# Shaping a minibinder against the tor operon response regulator inhibitor

The target is the response regulator inhibitor for the tor operon, a small protein from Enterobacteriaceae.

Target sequence: METMSTKQGRVNNDQLVDMKFITADSGMGDKWFYRLMSEGRFPRPIKLGRLSRWLAKDYYAWKDAQISNSAEEFEKRQREAFKRAEAKRSKHQKHVVGVA

Starting 86-residue minibinder: SALMRALQQFHRALMRALEVEGRKARRRGNHERSRRYFRYKAEMKRKFDEVERMQRDGAGALALVAAINKVMLEQFAVYDEIVDEM

The site is mostly helical. At one end, the target's Asp25 to Met28 segment forms a pocket with Trp32, Trp62 and Lys63. From there a helical face runs from Ile67 to Arg89, displaying Phe74 and Phe82 alongside the basic Arg77, Arg84 and Lys88. The binder covers this surface with helices 1 and 3.

All structures and outcomes here are computed predictions, not measurements. Each variant is built on, and compared with, the best design so far, called the template.

## Helix 3 and the loop leading into it

We begin with G60W and Y79D. The binder's loop residue Gly60 grazes target Asp25, Ser26 and Gly27, while Tyr79 on helix 3 lies against target Ala81, Phe82 and Ala85. This variant is predicted to lose a great deal of affinity. It cannot be placed reliably on the target, so its contacts are unknown. Putting a carboxylate against a nonpolar patch is probably costly, but the loop may also tolerate tryptophan poorly.

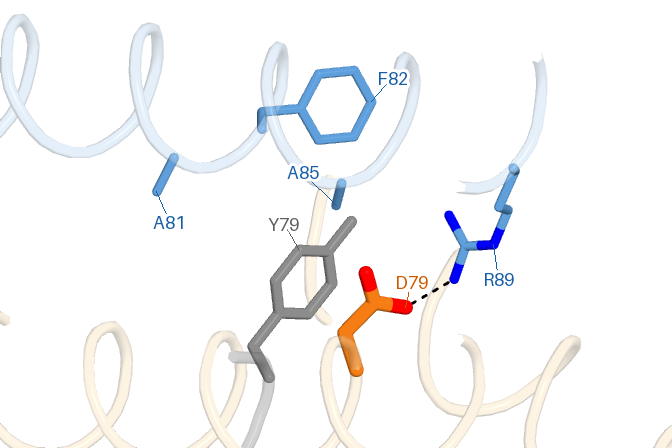
Y79D beside target Ala81, Phe82, Ala85 and Arg89, with the old side chain gray, the new one orange and target residues blue. Dashes in these pictures mark polar contacts in a single prediction; only those that persist from model to model count as bonds in the text.

Next come A59I and V65P. The binder's Ala59, in the loop, has no consistent partner, and Val65 on helix 3 only brushes target Ile67 and Ser70. With both applied, binding is expected to be reduced. The binding geometry is again uncertain. Proline lacks the amide hydrogen a helix needs, making it the likelier culprit, though the mutations are not separated.

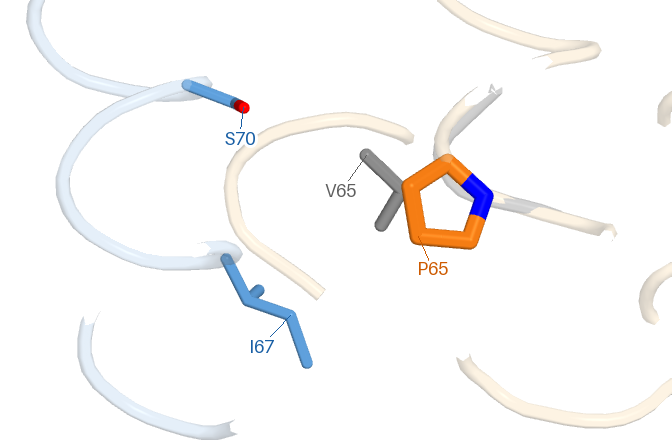
V65P, superimposed on the template's pose, near target Ile67 and Ser70.

## The aromatic face and the pocket

F10Y adds a hydroxyl to a helix 1 ring that rests on target Phe74, Gln78 and Phe82. The predicted outcome is a loss of binding. Tyr10 keeps Gln78 and Phe82 but gives up Phe74, suggesting that accommodating the hydroxyl stops the ring from bridging the target's phenylalanines.

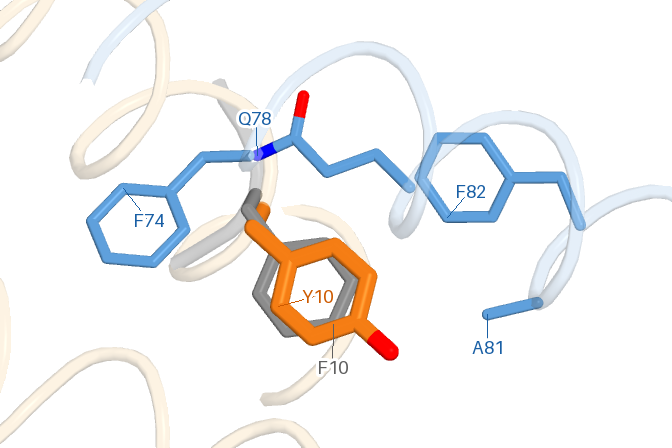
F10Y among target Phe74, Gln78, Ala81 and Phe82.

L3G and L62M alter both contacting helices. The binder's Leu3 covers target Ser70, Ala71 and Phe74. Its Leu62 sits among target Ser26, Met28, Trp32, Trp62 and Lys63, with a main-chain hydrogen bond to Ser26. This variant loses affinity in the prediction, and no dependable arrangement emerges. Glycine removes a hydrophobic side chain and favors helix fraying, while flexible methionine may fit the pocket less snugly; either could contribute.

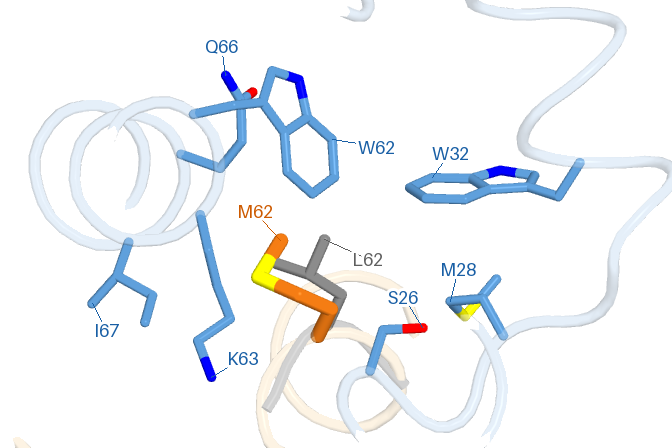
L62M with target Ser26, Met28, Trp32, Trp62 and Lys63.

L62Y and V65F put aromatic rings in place of that pocket leucine and the valine that skims target Ile67 and Ser70. With these applied, modelled binding is reduced. Phe65 gains packing against target Gln66, Ile67 and Ser70, but Tyr62 retains only Ser26 and Met28 and loses the main-chain bond. The binder's Leu3 also leaves target Phe74, and its Ala63 leaves Gly27. The added bulk plausibly prevents helix 3 from seating fully.

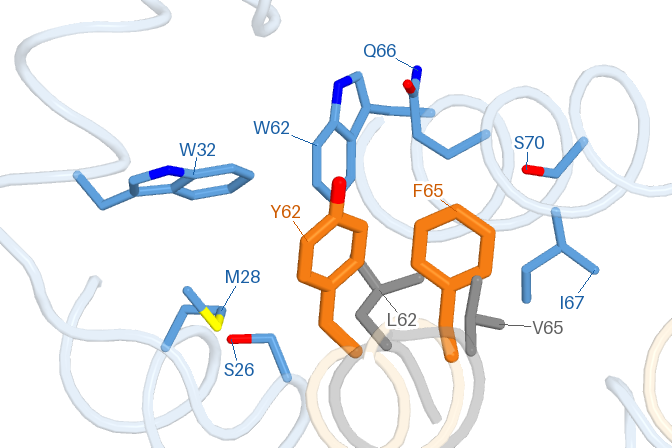
L62Y and V65F with target Ser26, Met28, Trp32, Trp62, Gln66, Ile67 and Ser70.

## The basic rim

L73Q and D84Q both lie on helix 3, where Leu73 just reaches target Arg77 and the backbone of Asp84 hydrogen-bonds to target Lys88. The computed outcome is no real change in binding, and the starting design remains the template. Gln73 forms a hydrogen bond to Arg77, and Gln84 keeps the backbone bond, which needs no particular side chain. Elsewhere, the binder's Leu62 loses target Trp32, so small gains and losses may cancel.

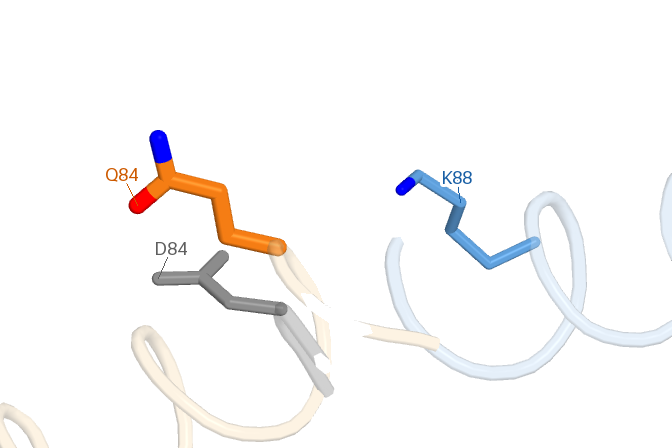
D84Q beside target Lys88.

A61E and L73D introduce acids on helix 3. Ala61 makes only glancing contact with target Asp25, Ser26, Lys63 and Ile67, as Leu73 does with Arg77. This variant is predicted to gain affinity and becomes the template. Glu61 forms a salt bridge with target Lys63, leans on Ile67 and bonds backbone to backbone with Ser26, while Asp73 pairs with target Arg77. Charge complementarity is the likely benefit, although neither mutation can be credited alone.

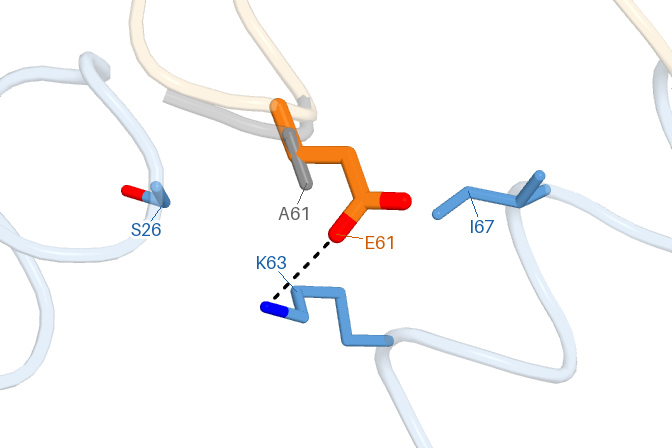
A61E with target Ser26, Lys63 and Ile67.

## Helix 1 and the ends of helix 3

F10S replaces the binder ring spanning target Phe74, Gln78 and Phe82, and G60L replaces the loop glycine beside target Asp25 to Gly27. With both applied, binding is expected to be greatly reduced. Ser10 holds only Phe74, and Leu60 scarcely meets target Ala24 and Asp25. The binder's Glu61 and Leu62 lose their main-chain bonds to target Ser26, and Leu62 also loses Met28. Both the aromatic face and the pocket appear to suffer.

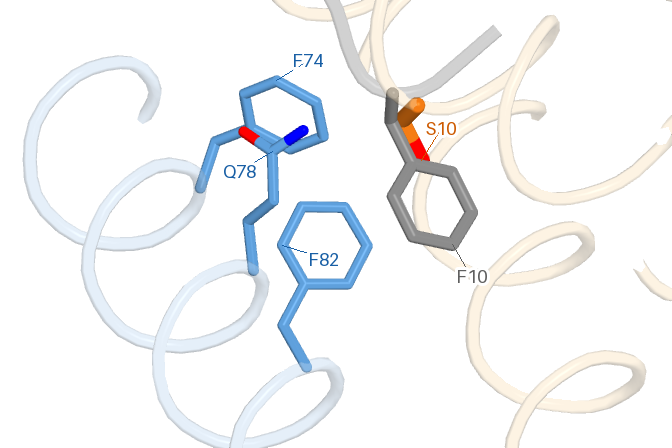
F10S with target Phe74, Gln78 and Phe82.

L7F enlarges a helix 1 residue at the edge of target Phe74, while E61D shortens the acid that engages target Ser26, Lys63 and Ile67. The predicted outcome is a gain in binding, and both mutations join the template. Phe7 now settles against Phe74, and Asp61 preserves the glutamate's interactions. The added aromatic packing is the visible difference, but the shorter acid, which generally suits a helix's first turn, may help too.

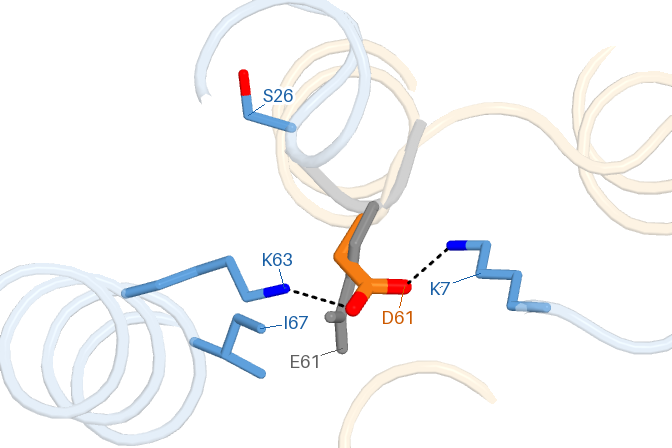
E61D with target Lys7, Ser26, Lys63 and Ile67.

F10I changes the ring between the target's phenylalanines, and V83S changes a helix 3 valine that contacts target Arg84 and Ala85 and bonds through its backbone to Lys88. This variant loses much of its predicted affinity. Ile10 retains only target Gln78, and Ser83 hardly reaches Ala85 and Lys88. The binder's Phe7 also loses target Phe74, while its Ala13 and Tyr79 lose Phe82. Phe10 may organize the surrounding packing, though the valine's removal could share the blame.

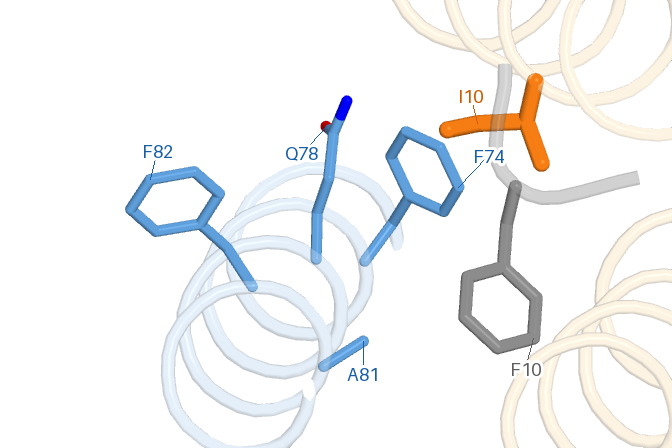
F10I among target Phe74, Gln78, Ala81 and Phe82.

V83L alone enlarges that same valine next to target Arg84 and Ala85. With it applied, modelled binding is maintained, and the template keeps valine. Leu83 reproduces the valine's contacts, although the binder's Asp84 loses its backbone bond to target Lys88. Either aliphatic side chain seems adequate here.

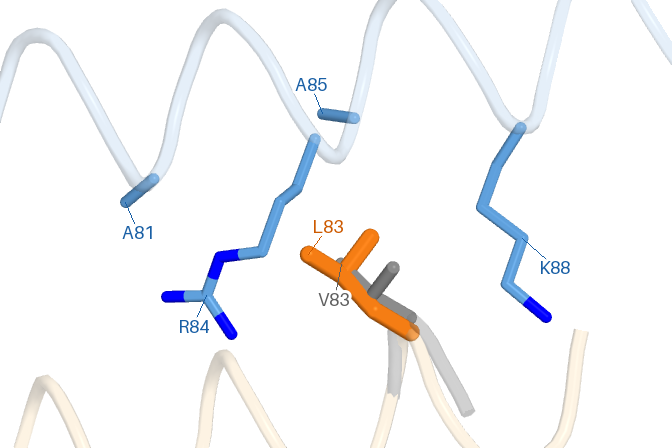
V83L with target Ala81, Arg84, Ala85 and Lys88.

## Around the target's Gln78

A59L and F76Y pair a loop position with a central one on helix 3. In this template Ala59 grazes target Lys7, while Phe76 nestles among target Phe74, Arg77, Gln78 and Ala81. The computed outcome is a loss of binding. Leu59 finds no stable partner, whereas Tyr76 keeps the packing and adds hydrogen bonds to the target backbone at Phe74 and Gln78. These contacts do not explain the loss; the cost of burying a hydroxyl or a disturbed loop might.

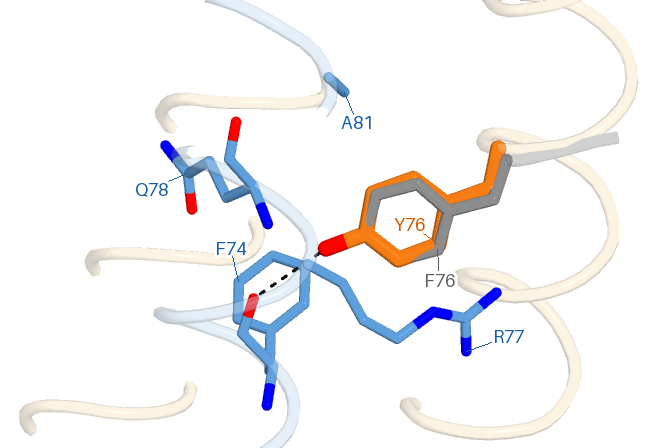
F76Y among target Phe74, Arg77, Gln78 and Ala81.

Q9R lengthens a helix 1 side chain that lightly touches target Gln78. The variant is predicted to keep its affinity and is not carried forward. Arg9 only skims target Gln78 and Phe82, as might be expected at the edge of an interface.

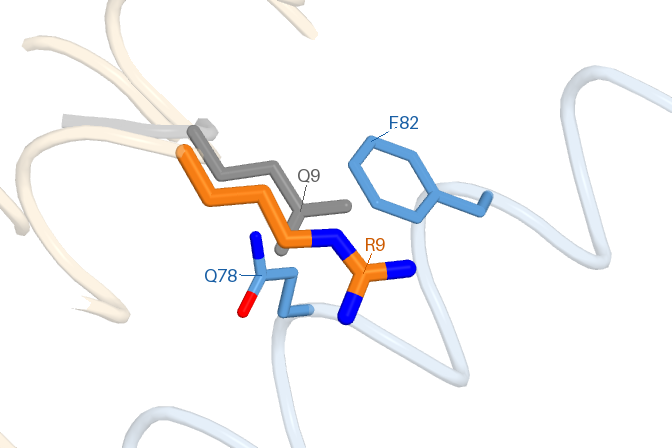
Q9R near target Gln78 and Phe82.

Q9Y puts a ring in place of the same glutamine beside target Gln78. With it applied, binding is expected to be maintained, and the template is unchanged. Tyr9 does lie against target Phe82, but such peripheral packing apparently adds little.

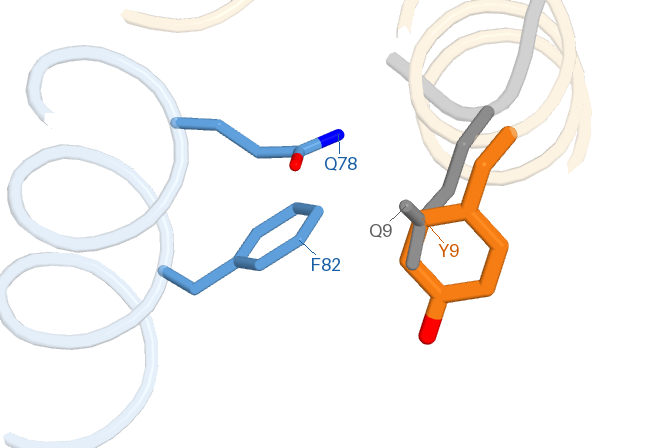
Q9Y near target Gln78 and Phe82.

## Helix 3 from the pocket to the target's Phe74

A63L enlarges a binder alanine that rests on target Gly27 and shares a main-chain hydrogen bond with Ser26. The predicted outcome is no real change in binding, so alanine stays. Leu63 keeps both interactions and also reaches target Met28. Backbone placement probably matters more here than side-chain size.

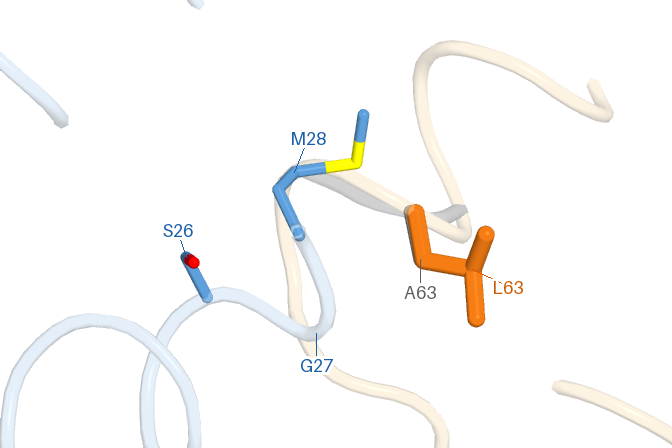
A63L beside target Ser26, Gly27 and Met28.

M72G removes a helix 3 side chain that presses on target Phe74. This variant gains predicted affinity and becomes the template. Gly72 makes little contact with Phe74, but the binder's Ile68 now packs against that ring, and target Ala81 contacts the binder's Phe10 in place of its Phe76. Glycine usually destabilizes a helix, so the gain may mean that methionine crowds the interface and its removal lets neighboring residues settle.

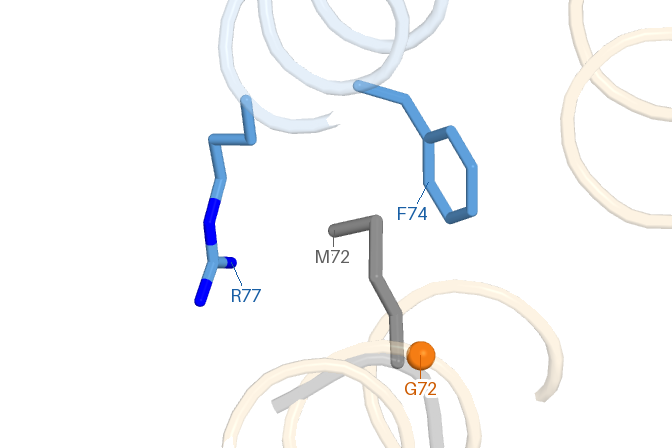
M72G beside target Phe74 and Arg77.

## The whole interface

The best design overall carries L7F, A61D (by way of glutamate), M72G and L73D. It is predicted to bind far better than the start, and its interface is modelled with confidence.

Final sequence: SALMRAFQQFHRALMRALEVEGRKARRRGNHERSRRYFRYKAEMKRKFDEVERMQRDGAGDLALVAAINKVGDEQFAVYDEIVDEM

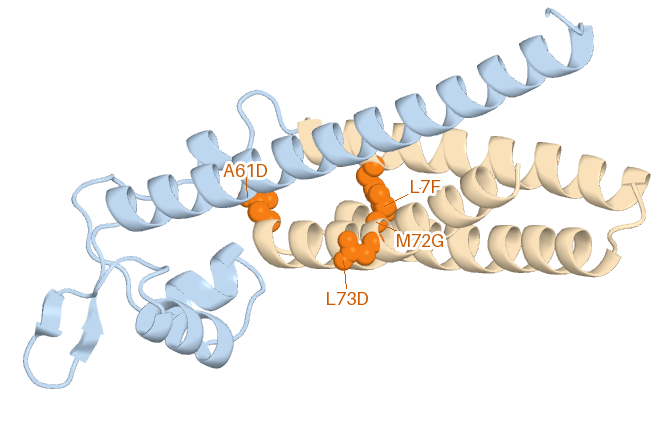
The final complex, with the target pale blue, the binder pale orange and side chains that differ from the start as orange spheres.

The predictions favor an aromatic cluster over the target's Phe74 and Phe82, supplied by the binder's Phe7, Phe10, Phe76 and Tyr79 and flanked by its Leu3, Ala6, Ala13 and Ile68. The cleanest evidence comes from single mutations: phenylalanine is preferred to tyrosine at binder position 10, and glycine to methionine at 72. In the pocket, the favored arrangement is leucine at binder position 62, with the backbone of 62 and 63 bonded to target Ser26.

Around this core, the predictions favor acids facing the target's bases: binder Asp61 opposite Lys63, Asp73 opposite Arg77, and Asp80 and Asp84 opposite Arg84. Binder position 83 accepts valine or leucine, while the larger side chains tried at 9 and 63 bring no clear benefit.

The main thing to avoid is replacing the binder's Phe10. With less certainty, because the mutations come in pairs, the predictions also disfavor bulk at binder positions 59 and 60, glycine at 3, methionine or tyrosine at 62, proline or phenylalanine at 65, tyrosine at 76, aspartate at 79 and serine at 83.